Scientist: The target is a predicted metal-dependent hydrolase from Pseudomonadota.

Target sequence: MTVEYKEAKPTVMLDHKRLTLIVRLGATQEKRQQIMNDWQRSLLHREIPPLIAKWESKLQVEVAGYFLQRMKTKWGSCNHRRGHIRLNTELVKKPKDLLEYVIVHEMMHLLEPTHNDRFIALLEEYYPFWREMRTELNELPLGPESWKR

Starting binder: NLEDAYLYEDAMNYAEKKYPEEAASDLTIGFMEEGKKKYPTFKEFAKAYLKENPKYAKEFGIKV

Folding the sequences together gives this model.
């Protein structure tokens, strides 16, 4: 990542796989971090809806909505009562197949709320490489506290 | 909408400290979808909702 200074509105630019943070002269580290956070959330909001729609069709479930949160101990969660999933903003830093796996995992909780034998059977049927994905996620830190599941 | 994204995050961070996880999630979703139209903060929404819905509070073991 490179940093450039302009009087124009702060933004993030991606050009030929180069990430450039554009900020006003004198911007604090906190301001730079906020601009990056905004851009990362915008990316996730572009990437997530098509994946949810794909898996609504495959799993025959309906997702009422999703929310983003930076989480310390989880990659995601499901509120099956409300039909919502919650996704960790740190997933923006991961390959798309890991993002997709977490989305599928949380959407399967709309069918089976607990991690029982039925939940595992759903994973085996619809996402047979789930053990590789879980192993890869468990090797990644979630900031100060490690992911334990 | 980034404004809503940060509003959700602030509300959920507060709710997770105050309420059991299932209630925190449910109340925060309710705030984002309806409650924010009437209440300036999640805290005010949650207090009002729990007082107006004692069966809900009892279901989750929440003291009002």
């Amino acid at each position: 990542m490179t940093v450039e200074y302009k009087e124009a509105k702060p933004t993030v630019m991606l050009d030929h796989k180069r990430l450039t943070l554009i900020v006003r002269l004198g911007a604090t580290q906190e301001k730079r971090q906020q601009i990056m956070n905004d851009w990362q959330r915008s990316l996730l909001h572009r990437e997530i809806p098509p994946l949810i729609a794909k898996w609504e069709s495959k799993l025959q479930v309906e997702v009422a909505g999703y929310f983003l949160q930076r989480m310390k101990t989880k990659w995601g969660s499901c509120n099956h009562r409300r039909g919502h999933i919650r996704l960790n903003t740190e997933l923006v830093k991961k390959p798309k197949d890991l993002l997709e796996y977490v989305i599928v995992h949380e959407m399967m909780h709309l069918l089976e709320p607990t991690h029982n034998d039925r939940f595992i059977a759903l994973l085996e049927e619809y996402y047979p490489f789930w053990r590789e994905m879980r192993t890869e996620l468990n090797e990644l830190p979630l900031g100060p506290e490690s992911w334990k599941r | 909408n980034l404004e809503d994204a940060y509003l959700y995050e602030d509300a959920m961070n507060y709710a997770e400290k105050k309420y059991p996880e299932e209630a925190a999630s449910d109340l925060t979703i309710g705030f984002m979808e309806e409650g924010k139209k009437k209440y300036p903060t999640f805290k005010e929404f949650a207090k009002a909702y729990l007082k107006e819905n004692p069966k809900y509070a009892k279901e989750f073991g929440i003291k009002v």

Every structure and binding outcome here is computed rather than measured.

The first trial is E9->I. In the binder's first helix, E9 forms a salt bridge with target R41, rests against Q69 and hydrogen-bonds to the backbone of R70. Is the variant a predicted improvement?

Colleague: No, it's a large step backward, with no reliable placement on the target. Isoleucine's hydrocarbon side chain can make neither polar bond, which probably explains it.

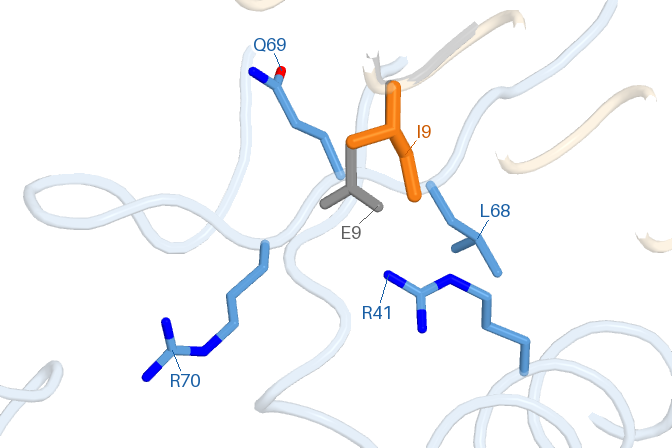
E9->I overlaid on the earlier pose near target R41, L68, Q69 and R70, with the old side chain gray, the new one orange and target residues blue. Throughout, dashed lines are the polar contacts of just the one model drawn; the discussion ignores those that don't recur across predictions.

Scientist: E9->D keeps the charge facing target R41. Is predicted binding preserved, improved or reduced?

Colleague: Greatly reduced, and the pose becomes uncertain. Aspartate is one carbon shorter, so it may be unable to reach both R41 and the R70 backbone.

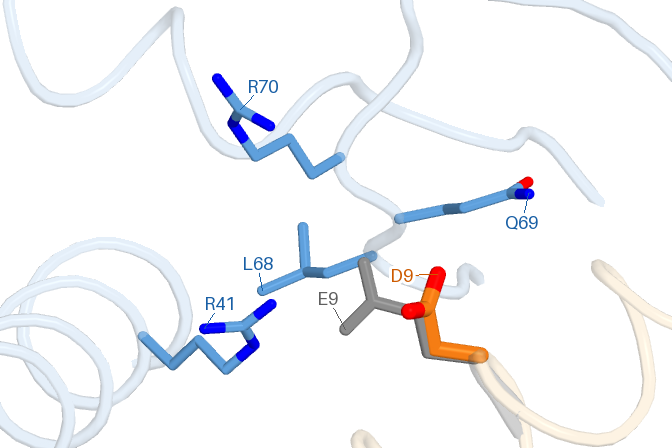
E9->D overlaid on the earlier pose near target R41, L68, Q69 and R70.

Scientist: E9->R puts a long, positive side chain in place of that salt-bridging glutamate. Is the binder expected to attach better?

Colleague: No, far less well, and no clear arrangement emerges. The arginine would likely repel target R41.

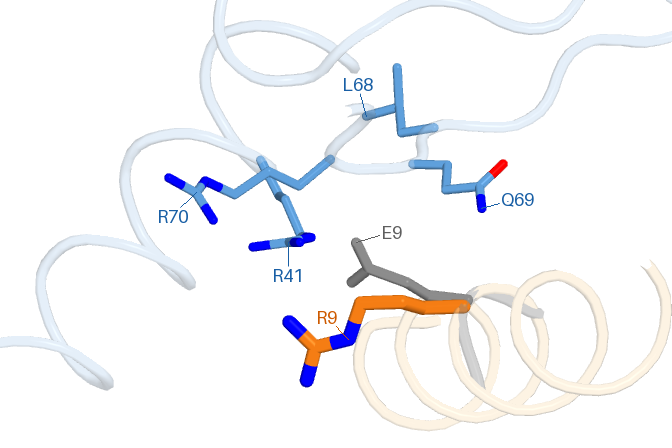
E9->R overlaid on the earlier pose near target R41, L68, Q69 and R70.

Scientist: Farther along that helix, E16 hydrogen-bonds to target Q69 and forms a salt bridge with R86. Does E16->D improve or worsen predicted binding?

Colleague: It worsens it greatly. The salt bridge survives, but the Q69 bond goes, and binder I29 loses its contact with target F67. Glutamate's extra length seems necessary to serve both partners.

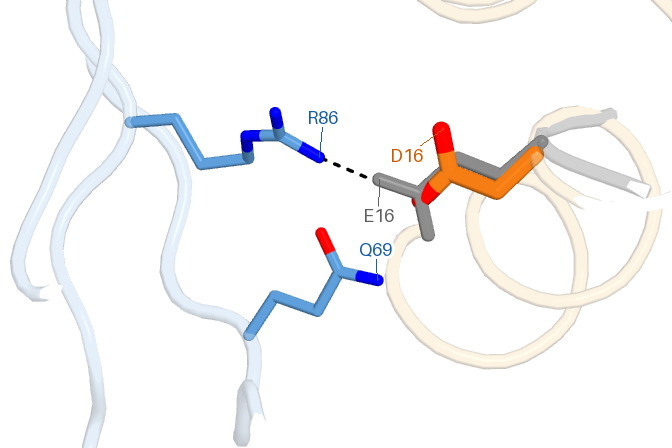
E16->D beside target Q69 and R86.

Scientist: E16->A leaves just a methyl group facing target Q69 and R86. Is that a predicted gain over the best design so far?

Colleague: No, it's a large loss, with no trustworthy pose. Alanine presumably leaves both residues without their partner.

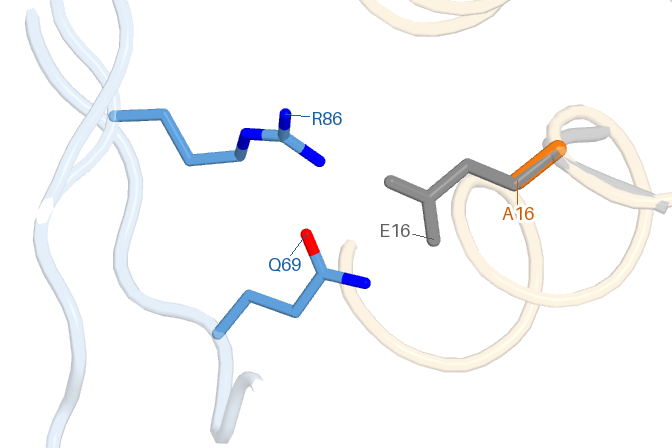
E16->A overlaid on the earlier pose near target Q69 and R86.

Scientist: Y8, also in the first helix, lies against target F67 and L68. What happens to modelled binding with Y8->D?

Colleague: It falls sharply, and the binder's position is unresolved. A small, charged side chain is probably a poor substitute for a ring covering hydrophobic residues.

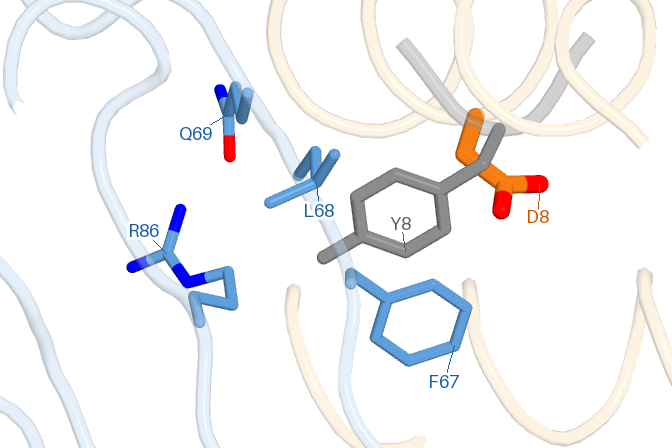
Y8->D beside target F67, L68, Q69 and R86.

Scientist: With E16->Y, a ring and hydroxyl replace the acid that engages target Q69 and R86. Should the binder attach better?

Colleague: No, it's predicted to attach far less well, without a dependable pose. Tyrosine can hydrogen-bond, but it lacks the charge for R86 and may be too bulky.

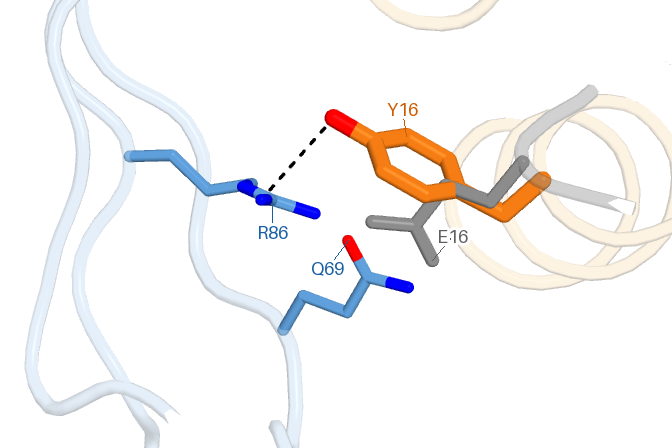
E16->Y beside target Q69 and R86.

Scientist: N13, in the same helix, also hydrogen-bonds to target Q69. Does N13->L help or hurt?

Colleague: It hurts predicted binding badly, leaving the placement unclear. Leucine is similar in size but nonpolar, which suggests the hydrogen bond matters.

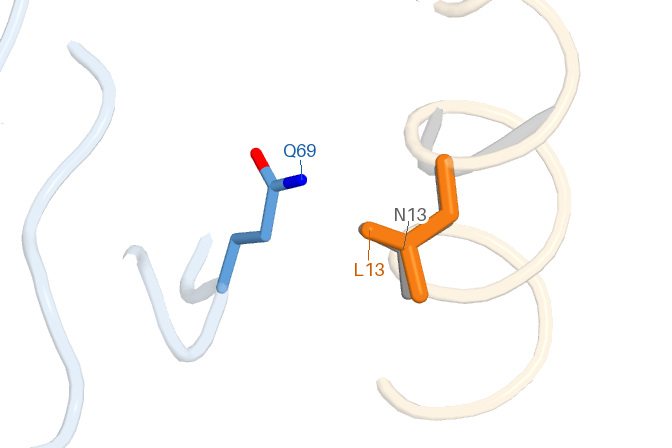
N13->L overlaid on the earlier pose near target Q69.

Scientist: Y56, in the binder's fourth helix, only grazes target R81. Is Y56->H a predicted improvement?

Colleague: No, it's on par, so we keep the starting design. Histidine makes no lasting target contact, and binder D26 stops packing against target R82. Apparently neither contact is essential.

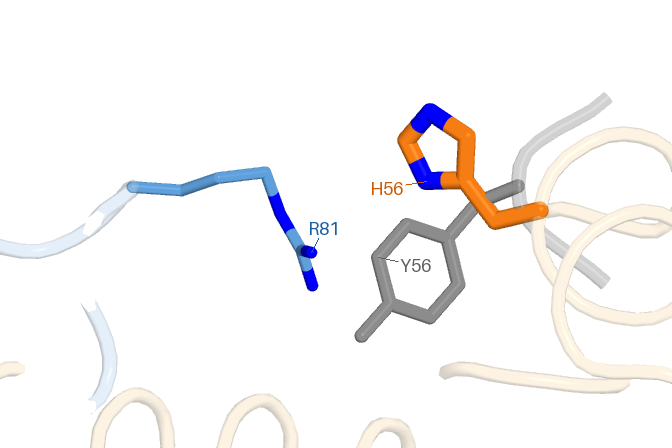
Y56->H beside target R81.

Scientist: E9->N offers a neutral amide to target R41 and the R70 backbone. Is predicted binding preserved, improved or reduced?

Colleague: Heavily reduced, with no convincing pose. Taken together, the swaps here suggest a need for both glutamate's charge and its reach.

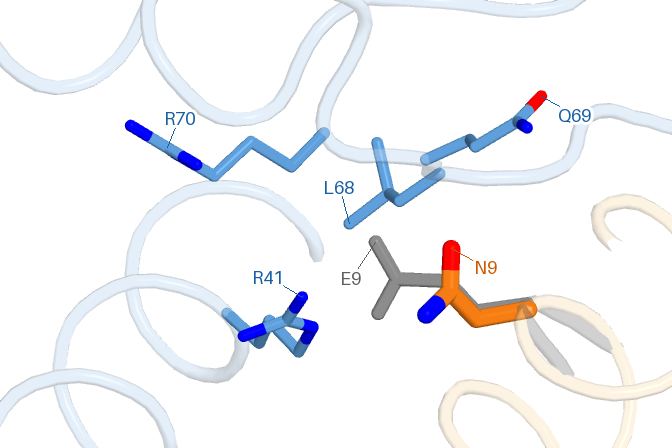
E9->N overlaid on the earlier pose near target R41, L68, Q69 and R70.

Scientist: E16->K reverses the charge facing target Q69 and R86. Is the binder expected to hold on better?

Colleague: No, much less well, and its placement is uncertain. Lysine probably repels R86. As at position 9, no replacement tried offers glutamate's combination of length and negative charge.

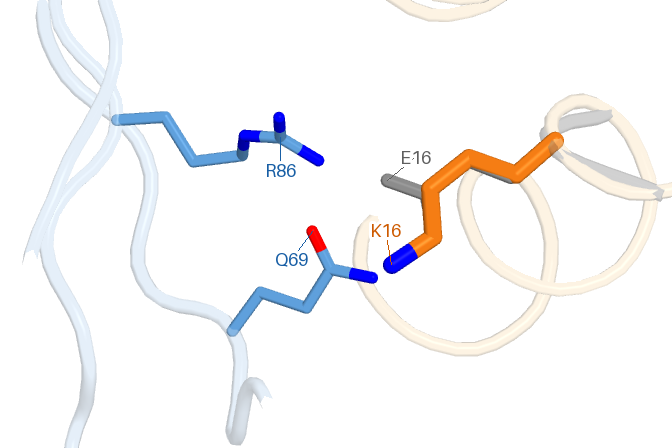
E16->K overlaid on the earlier pose near target Q69 and R86.

Scientist: I29, in the binder's second helix, nestles among target F67, N79, R82 and H84. Does I29->F improve or worsen modelled binding?

Colleague: It worsens it greatly, and no reliable complex emerges. Phenylalanine is hydrophobic too, but its ring may not fit that space.

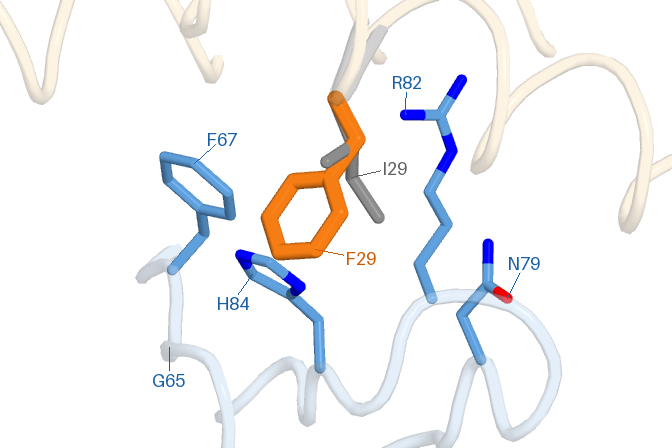
I29->F overlaid on the earlier pose near target G65, F67, N79, R82 and H84.

Scientist: Y6, in the first helix, packs against target D38 and R41 and hydrogen-bonds to both, including D38's backbone. Is Y6->K a predicted step forward?

Colleague: No, it's a long step back, with the pose in doubt. Lysine could in principle pair with D38, but it lacks the ring's broad surface and may repel R41.

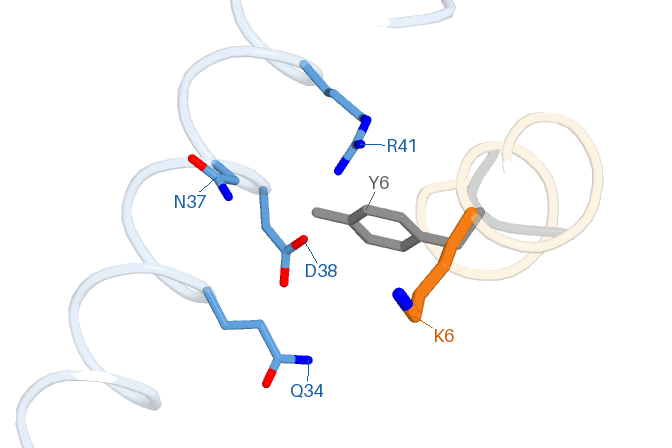
Y6->K beside target Q34, N37, D38 and R41.

Scientist: F60, in the fourth helix, just brushes target R81. How does predicted binding respond to F60->K?

Colleague: It drops steeply, with no clear placement. So slight a contact doesn't explain that. The ring may support the binder's own fold, or lysine may repel R81.

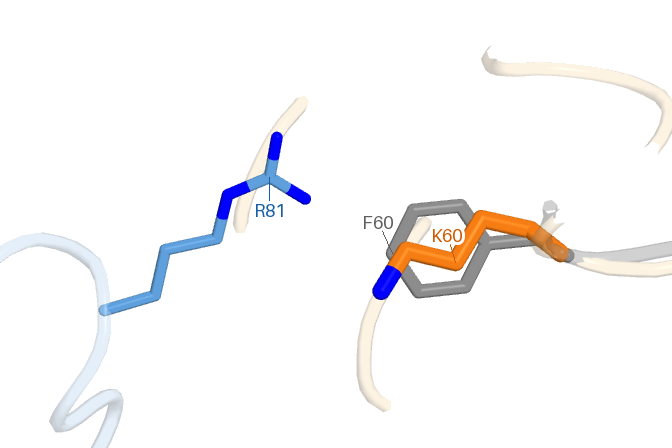
F60->K overlaid on the earlier pose near target R81.

Scientist: Its neighbor E59 has no stable contact with the target. Does the binder attach better after E59->D?

Colleague: No, it's predicted to attach about as before, and the swap isn't kept. Aspartate makes no stable contact either, so length probably matters little here.

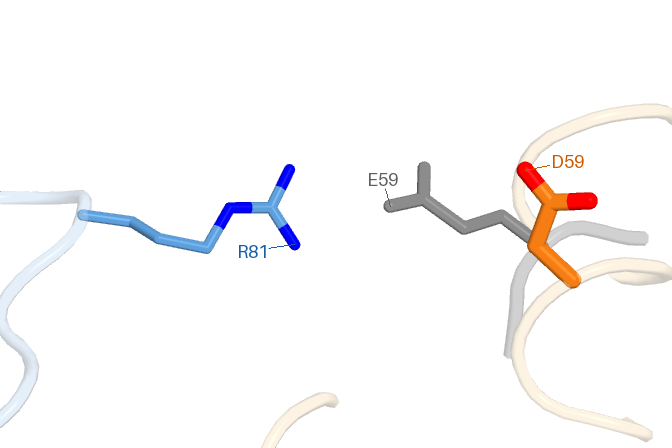
E59->D with target R81.

Scientist: I29->A shrinks the side chain lying among target F67, N79, R82 and H84. Does that help or hurt predicted binding?

Colleague: It hurts. Of those contacts, alanine keeps only R82, and binder Y8 loses touch with target L68. With phenylalanine apparently too large and alanine too small, the site seems to suit a medium-sized side chain.

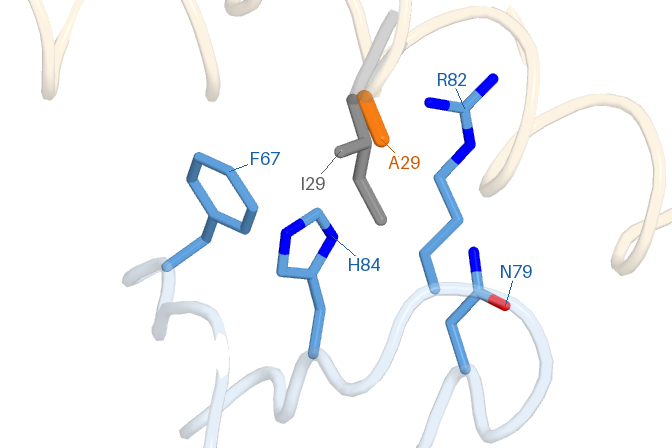
I29->A beside target F67, N79, R82 and H84.

Scientist: Next door, T28 makes no consistent target contact. Is T28->A a predicted improvement on the best design so far?

Colleague: Yes, an improvement, and it's carried forward. The contacts don't explain it: alanine doesn't engage the target either, and packing is lost between binder L2 and target D38, Y8 and L68, and D26 and R82. Alanine favors helices more than threonine does, so it may steady the second helix.

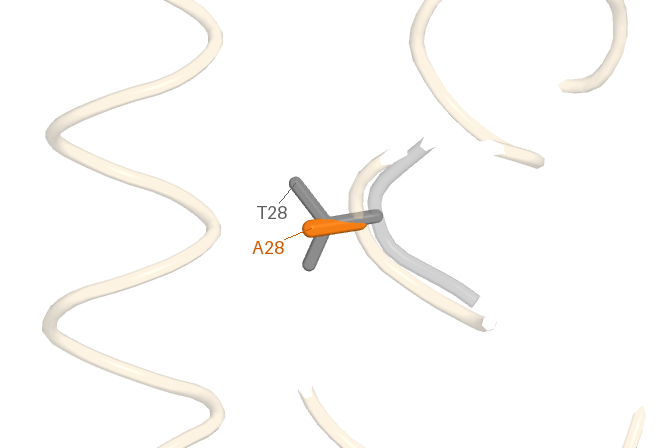
T28->A, with no target residue close enough to be drawn.

Scientist: In that new design, A5 of the first helix only skims target R41. Is predicted binding preserved, improved or reduced by A5->S?

Colleague: Improved, so this swap is kept too. Serine hydrogen-bonds to target R41 and H45 and rests against H45, while binder L2 regains its contact with target D38. The small hydroxyl likely helps by reaching polar partners with little added bulk.

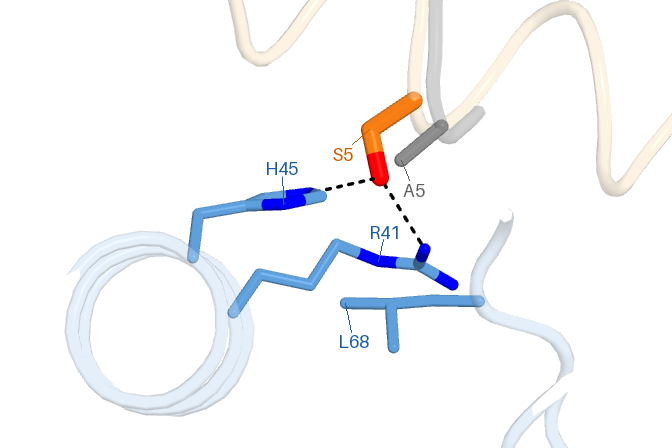
A5->S beside target R41, H45 and L68.

Scientist: Which design is best overall?

Colleague: The one carrying T28->A and A5->S. It has a confidently modelled interface and is predicted to bind far better than the starting design.

Final binder: NLEDSYLYEDAMNYAEKKYPEEAASDLAIGFMEEGKKKYPTFKEFAKAYLKENPKYAKEFGIKV

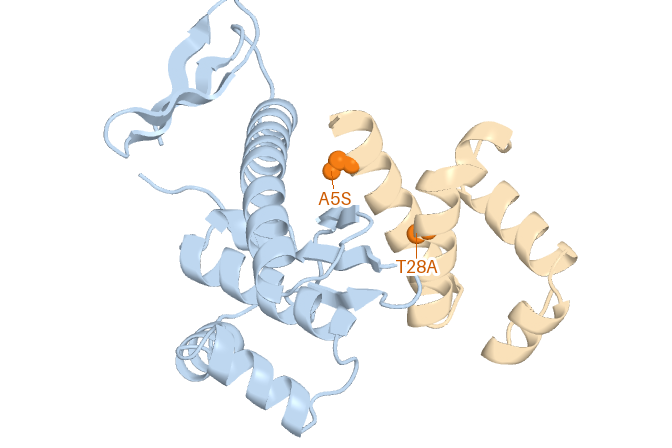
The final complex, with the target pale blue, the binder pale orange and the side chains changed by T28->A and A5->S as orange spheres.

Scientist: So what does this target want from a binder?

Colleague: The predictions favor acids that reach its positive residues and hydrogen-bond at the same time. That means glutamate at binder position 9, for target R41 and the R70 backbone, and at 16, for target R86 and Q69. They also favor asparagine at 13 for target Q69, and serine at 5 for target R41 and H45.

For packing, they favor tyrosine at 6 against the target helix bearing D38 and R41, tyrosine at 8 against target F67, and isoleucine at 29 among target F67, N79, R82 and H84. Binder E21, E22 and D26 add salt bridges to target K74, R86 and R81, though no swap tests them. Away from the main contacts, alanine is preferred at 28 and phenylalanine at 60, while 56 and 59 tolerate the swaps tried.

The predictions argue against shortening, neutralizing or reversing the charge of the two key glutamates, making 13 nonpolar, trading the rings at 6, 8 or 60 for charged side chains, and making 29 much larger or smaller.